# Reading a nanobody interface on a Fic/DOC family protein

The starting design is a 126-residue nanobody that sits against a mostly helical patch of a Fic/DOC family protein.

Target sequence: MAPAIPEKTFEDILDFHVKFERIHPFQDGNGRVGRLIMFKECLKYNIVPFIIEDNLKMFYYRGLKEWDNEKGYLTDTCLTAQDKYKAYLDYFRITY

Starting nanobody: QVQLVESGGGLVQPGGSLRLSCAASGSDFRFRYKGWYRQAPGKQRELVAHILLAGTTFYADSVKGRFTISRDNAKNTVYLQMNSLKPEDTAVYYCNEDAPPFGDYDDDDDDEYTSWGQGTQVTVSS

Residues are numbered sequentially along each chain, without an antibody numbering scheme. All structures and outcomes here are model predictions, untested by experiment.

The binder's CDR2 loop lies over target Tyr73, Asp76, Leu79 and Thr80, with the backbone of residues 53 to 56 hydrogen bonding to Asp76. In CDR1, Phe31 meets target Asn55 and Leu56, while Tyr33 rests against target Phe59, Arg62 and Tyr73. CDR3 covers target Met58 and Phe59, and its Asp98 forms a salt bridge with target Arg62.

Each mutant changes binder residues in the running best, initially the starting design, and is compared with it.

## 1. Phe58Tyr/Phe102Thr

Phe58 leans on target Glu70, and Phe102 on target Asn55. Taken together, the changes appear to favor binding in the model, and both are carried forward.

Tyr58 keeps the ring contact and adds a hydrogen bond to Glu70, while Thr102 only grazes target Met58. A hydroxyl suits a carboxylate neighbor and plausibly helps, though the two changes cannot be separated.

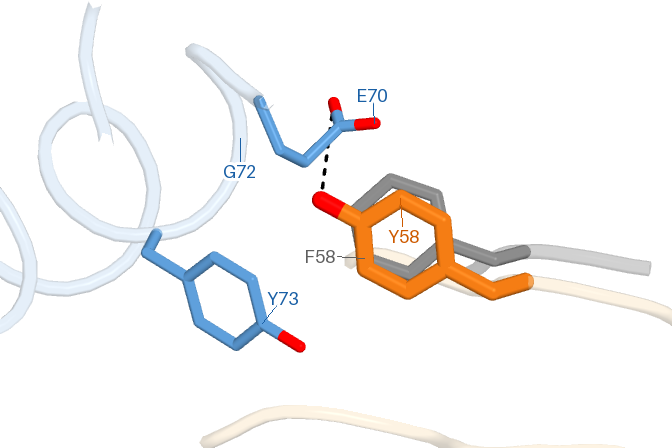
Phe58Tyr beside target Glu70, Gly72 and Tyr73, with the old side chain gray, the new one orange and target residues blue. These views use one predicted model apiece and draw its polar contacts as dashes; a bond that most other predictions lack is treated as absent in the text.

## 2. Leu53Arg/Thr102Asp

Leu53 nestles against target Phe59 and Thr80, and Thr102 brushes target Met58. The predicted effect is strongly unfavorable, so the running best stays.

Arg53 leaves Phe59 for a salt bridge with target Asp83, Asp102 finds no partner, and the nanobody docks differently. The new charge pair probably cannot replace the lost hydrophobic fit.

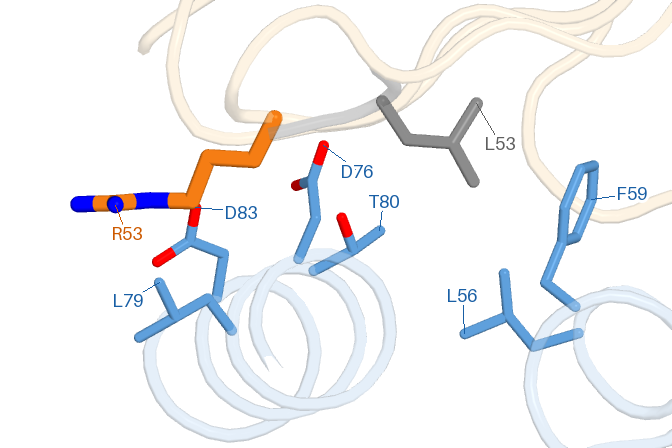
Leu53Arg with target Phe59, Thr80 and Asp83.

## 3. Phe31Tyr/Lys34His

Phe31 touches target Asn55 and Leu56, while Lys34 has no lasting contact. The model's call is better, and this becomes the running best.

Tyr31 preserves both contacts and hydrogen bonds to Asn55. His34 stays off the target. The gain could come from the hydroxyl or from an indirect effect of His34 on the loop.

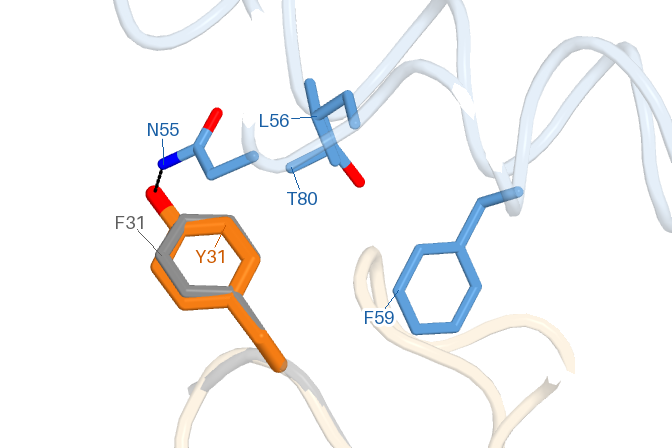
Phe31Tyr with target Asn55 and Leu56.

## 4. Leu52Arg/Tyr105Phe

Leu52 lies against target Tyr73 and Asp76. Tyr105 has by now slipped away from the target. Together, the changes appear to disfavor predicted binding heavily, and neither is kept.

The model cannot place this mutant reliably. One possibility is that long, charged arginine does not fit the space leucine fills, even with an acid nearby.

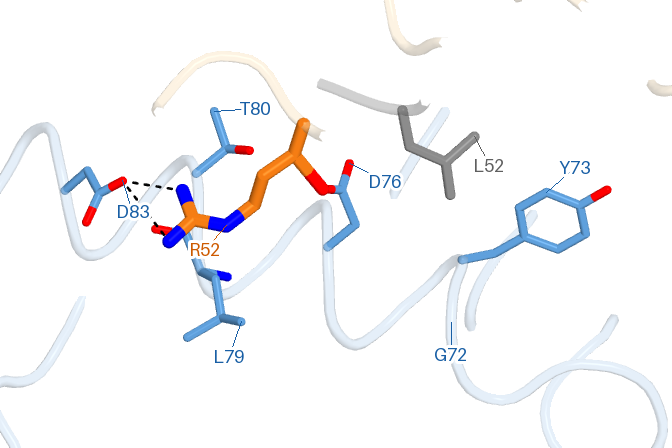
Leu52Arg with target Tyr73 and Asp76.

## 5. Leu53Phe/Tyr105Asp

Leu53 contacts target Phe59 and Thr80, while Tyr105 is unengaged. The computed effect is very unfavorable, and the pair is dropped.

Phe53 reaches target Leu56 as well, Asp105 touches nothing steadily, and binder Glu112 pairs with target Arg62. However, binder Tyr31 loses target Asn55 and binder Ala54 loses target Leu79. The larger ring may push its neighbors out of position.

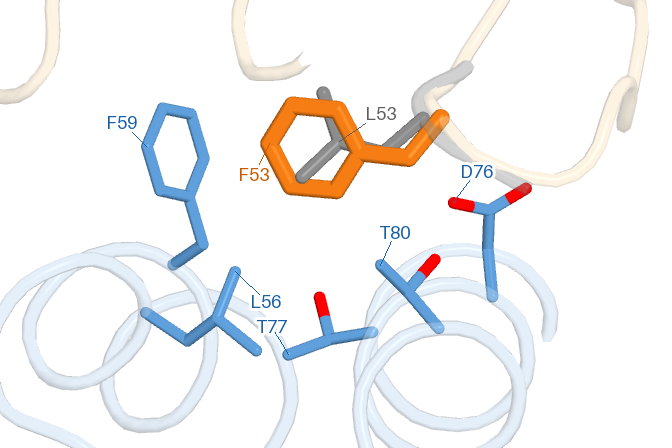
Leu53Phe with target Leu56, Phe59 and Thr80.

## 6. Leu53Ile/Asp107Asn

Leu53, against target Phe59 and Thr80, becomes its branched isomer, and the uninvolved Asp107 loses its charge. The predicted call is worse, leaving the running best unchanged.

Ile53 keeps leucine's partners and Asn107 gains none, but binder Tyr31 again parts from target Asn55. Side-chain shape at 53 may matter beyond hydrophobicity, although the lost charge could contribute.

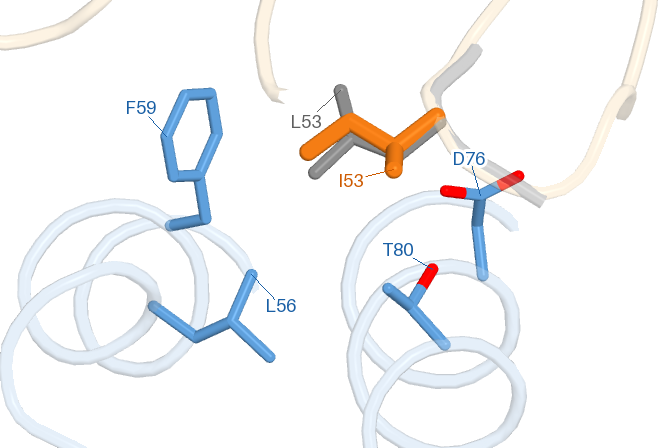
Leu53Ile with target Leu56, Phe59 and Thr80.

## 7. Thr102Pro/Gly103Asp

Thr102 skims target Met58, and Gly103 makes no persistent contact. As a pair, these changes appear to favor binding in the model, and both join the running best.

Pro102 still only skims Met58 and Asp103 stays clear, so their contacts do not explain the gain. Adding proline and removing glycine may stiffen CDR3 in a useful shape.

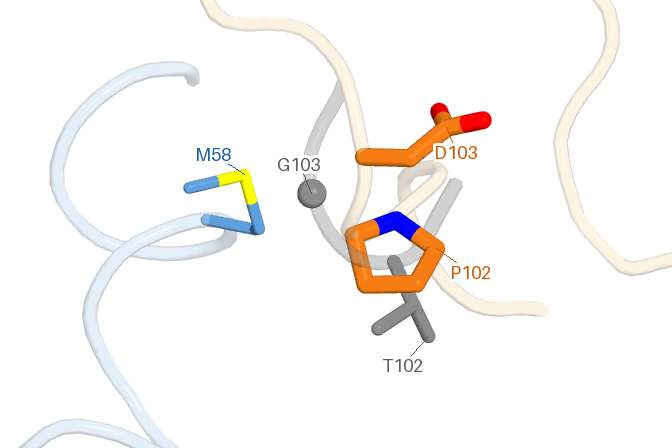
Thr102Pro/Gly103Asp near target Met58.

## 8. Asp98Arg/Asp110Asn

Asp98 no longer holds its early salt bridge to target Arg62, and Asp110 is also free. The predicted effect is neutral, and the running best stands.

Arg98 puts a positive charge near Arg62, Asn110 stays unengaged, and binder Ala99 loses target Phe59. That this costs so little suggests Asp98 is not an anchor.

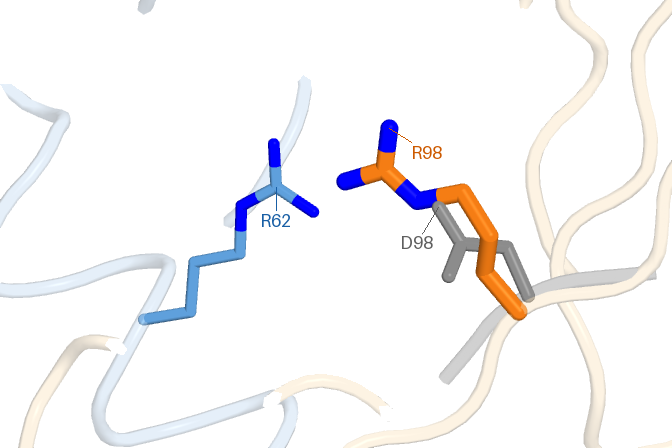
Asp98Arg near target Arg62.

## 9. Thr56Tyr/Tyr58Gly

Thr56 hydrogen bonds to target Asp76 through both side chain and backbone, and Tyr58 bonds to target Glu70. The computed call is worse, so neither change stays.

Tyr56 takes over the bond to Glu70 and touches target Gly72, while Gly58 contacts nothing. Binder Ala54 gains target Thr80, and Asp98 regains its salt bridge. These gains apparently fail to repay the loss of threonine's side-chain bond and the ring at 58.

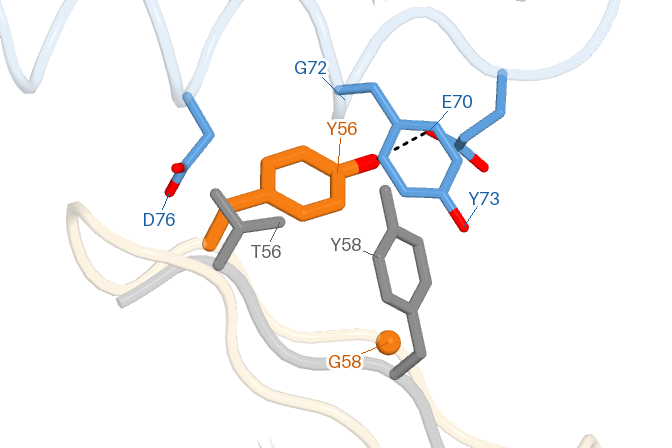
Thr56Tyr/Tyr58Gly with target Glu70, Gly72 and Asp76.

## 10. Tyr31Phe/Asp107Glu

Tyr31 rests on target Asn55 and Leu56, now without its hydrogen bond, and Asp107 has a backbone-mediated hydrogen bond to target Lys65. Taken together, the changes appear binding-neutral in the model and are not adopted.

Phe31 keeps the same neighbors. Glu107 lets go of Lys65, while binder Asp98 pairs with target Arg62. The ring at 31 seems to matter more than its hydroxyl.

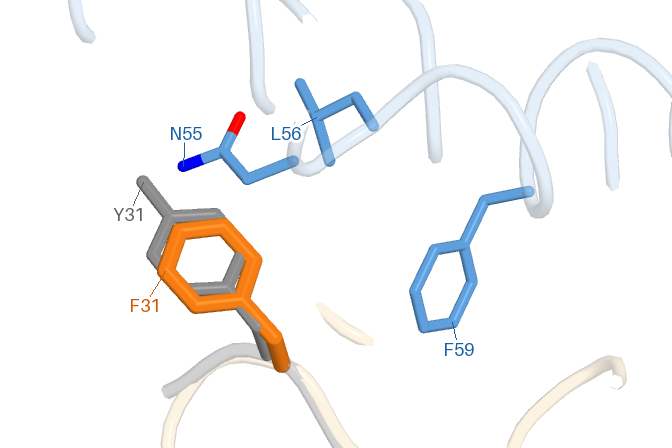
Tyr31Phe with target Asn55 and Leu56.

## 11. Leu53Ile/Ala54Gly

Leu53 touches target Phe59 and Thr80. Ala54 tucks against target Asp76 and Leu79, with backbone bonds to Asp76 and Thr80. The predicted effect is sharply unfavorable, and the mutant is set aside.

Both positions lose Thr80, and Gly54 retains only its backbone bond to Asp76. The drop exceeds that of the earlier Ile53 mutant, suggesting that alanine's methyl group helps seat the loop.

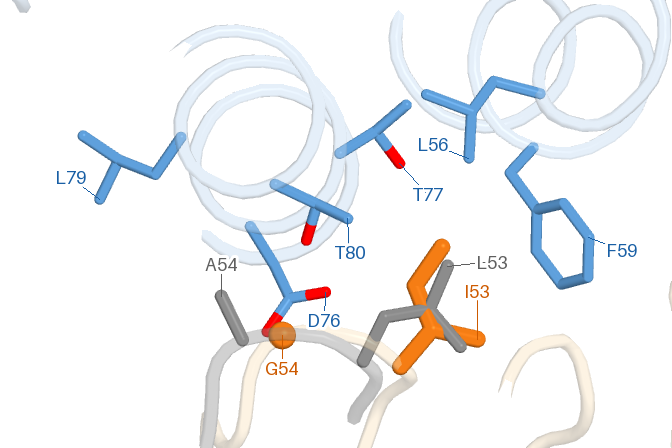
Leu53Ile/Ala54Gly with target Phe59, Asp76, Leu79 and Thr80.

## 12. Ala54Gln/Asp108Glu

Ala54 sits close to target Asp76, Leu79 and Thr80, whereas Asp108 has no regular partner. The model's call is far worse, and the running best remains.

No trustworthy binding position emerges. Glutamine is the likelier cause, since it brings a long polar chain to a spot where the backbone approaches the target closely.

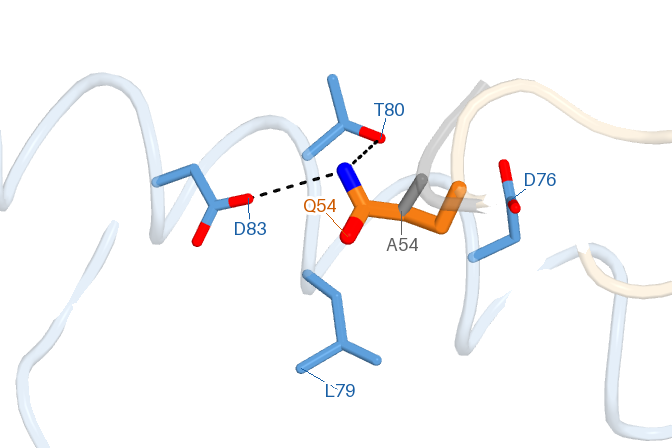
Ala54Gln with target Asp76, Leu79 and Thr80.

## 13. Leu52Ile/Asp107Glu

Leu52 meets target Tyr73 and Asp76, and Asp107 bonds to target Lys65. Together, the changes appear to disfavor predicted binding strongly, and both are discarded.

The model finds no dependable docking. Asp107Glu was tolerated in mutant 10, which points to Ile52. Branching next to the backbone may spoil the fit that leucine makes.

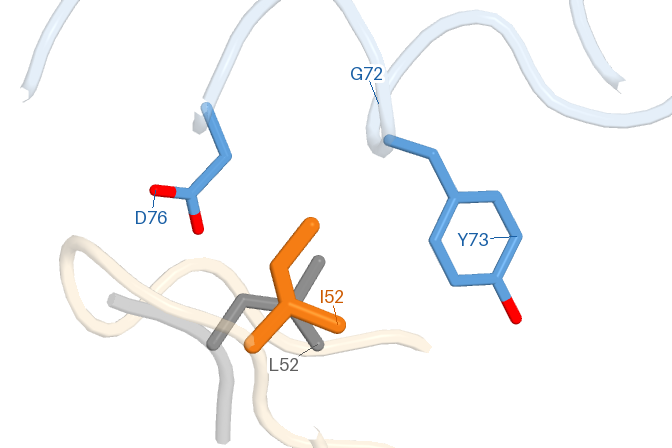
Leu52Ile with target Gly72, Tyr73 and Asp76.

## 14. Ala54Thr/Pro101Asp

Ala54 is wedged beside target Asp76 and Leu79, and Pro101 lightly touches target Met58. The computed effect is highly unfavorable, so nothing carries forward.

Thr54 adds its own hydrogen bond to Asp76, but binder Gly55 and Thr56 lose theirs, and Asp101 leaves Met58. The extra bulk seems to disrupt the surrounding network, and removing proline may also loosen CDR3.

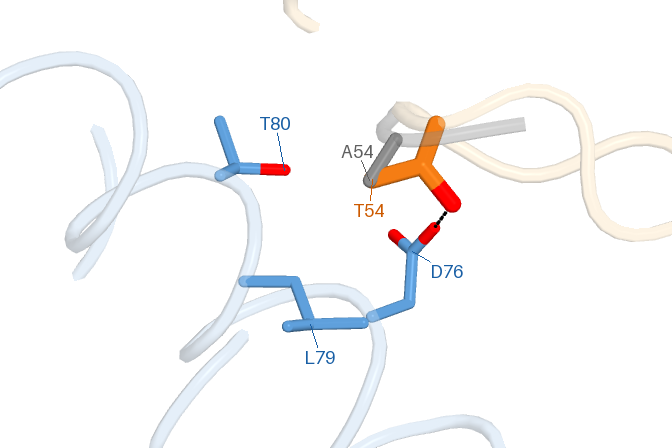
Ala54Thr with target Asp76, Leu79 and Thr80.

## 15. Tyr31Glu/Tyr58Trp

Tyr31 covers target Asn55 and Leu56, and Tyr58 holds target Glu70. The predicted call is much worse, and both tyrosines stay.

Glu31 hydrogen bonds to Asn55 but abandons Leu56, and Trp58 loses Glu70. The nanobody shifts, pulling its Leu53 from target Thr80 and its Ala99 from target Phe59. Either losing the ring at 31 or enlarging the one at 58 could be responsible.

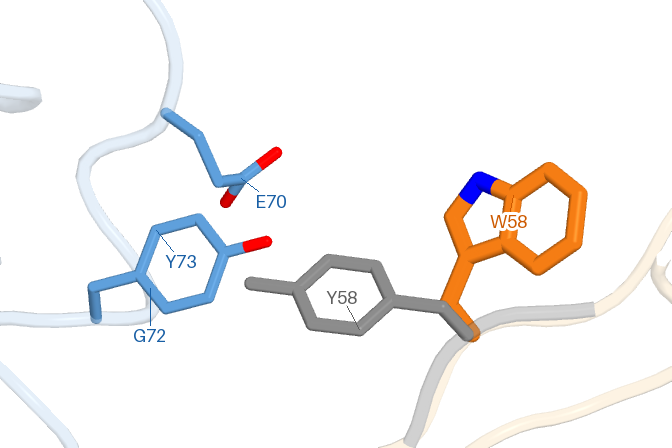
Tyr58Trp with target Glu70, Gly72 and Tyr73.

## 16. Leu52Asp/Gly55Leu

Leu52 presses against target Tyr73 and Asp76, and the backbone of Gly55 bonds to that same aspartate. Taken as a pair, the changes appear to disfavor binding severely in the model and are not retained.

The predicted placement is too uncertain to read contacts from. Asp52 would set one acid beside another, and leucine at 55 may strain a turn that suits glycine.

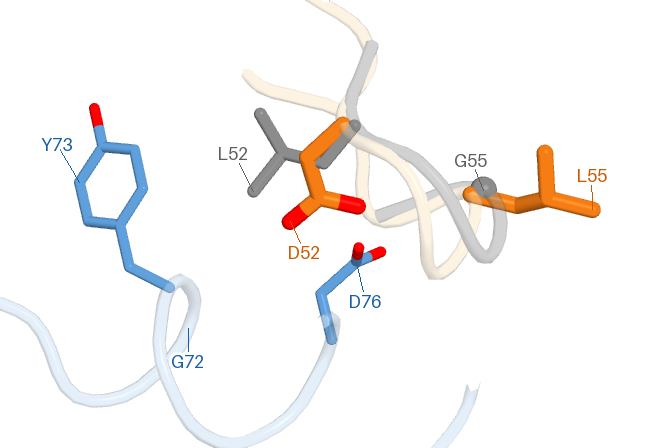
Leu52Asp/Gly55Leu laid onto the earlier design's pose, with target Gly72, Tyr73 and Asp76.

## 17. Ala54Pro/Tyr58Phe

Ala54 makes backbone bonds to target Asp76 and Thr80, and Tyr58 bonds to target Glu70. The predicted effect is deeply unfavorable, and the running best holds.

The model settles on no convincing arrangement. Proline lacks a backbone NH to donate, and phenylalanine lacks the hydroxyl. Since the starting design docked with Phe58, proline is the stronger suspect.

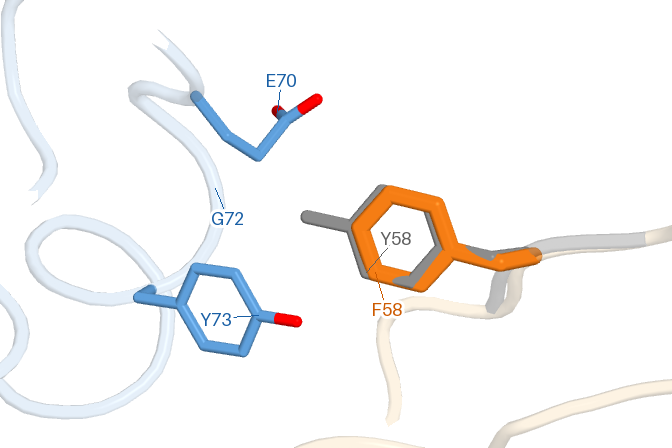
Tyr58Phe laid onto the earlier design's pose, with target Glu70, Gly72 and Tyr73.

## The best design

Mutant 7 is the best overall, carrying Phe31Tyr/Lys34His/Phe58Tyr/Phe102Pro/Gly103Asp relative to the start. Its predicted binding is far better than the starting design's, with moderate confidence in the modelled interface.

Final nanobody: QVQLVESGGGLVQPGGSLRLSCAASGSDFRYRYHGWYRQAPGKQRELVAHILLAGTTYYADSVKGRFTISRDNAKNTVYLQMNSLKPEDTAVYYCNEDAPPPDDYDDDDDDEYTSWGQGTQVTVSS

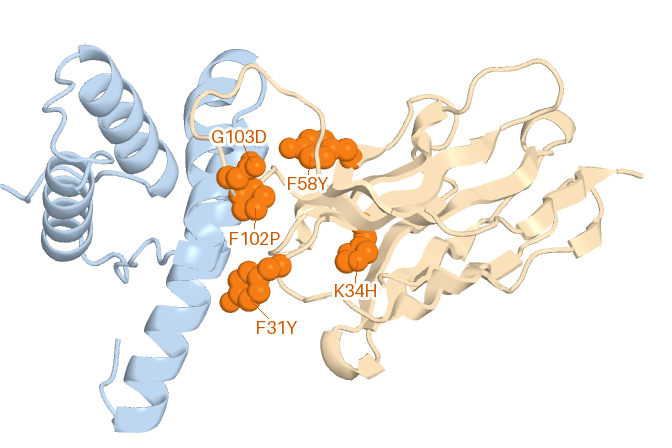
The whole final complex, with the target pale blue, the binder pale orange and side chains that differ from the start as orange spheres.

## What this target wants

The predictions favor an intact CDR2 loop around target Asp76. That means leucine at binder position 52 against target Tyr73, leucine at 53 against target Phe59 and Thr80, and alanine at 54 beside target Leu79. Binder Gly55 and Thr56 complete the hydrogen bonds to Asp76.

On the flanks, they favor tyrosine at binder position 58 for target Glu70, and tyrosine or phenylalanine at 31 for target Asn55 and Leu56. Binder Tyr33, Ala99 and Pro100 also cover target Phe59, though none was varied. CDR3 appears more tolerant, and does best with Pro102 and Asp103 together.

Although the changes all came in pairs, the predictions consistently argue against charge or altered branching at 52 and 53, and against anything larger or smaller than alanine at 54. Avoid buying a new polar contact at the expense of that loop's close fit.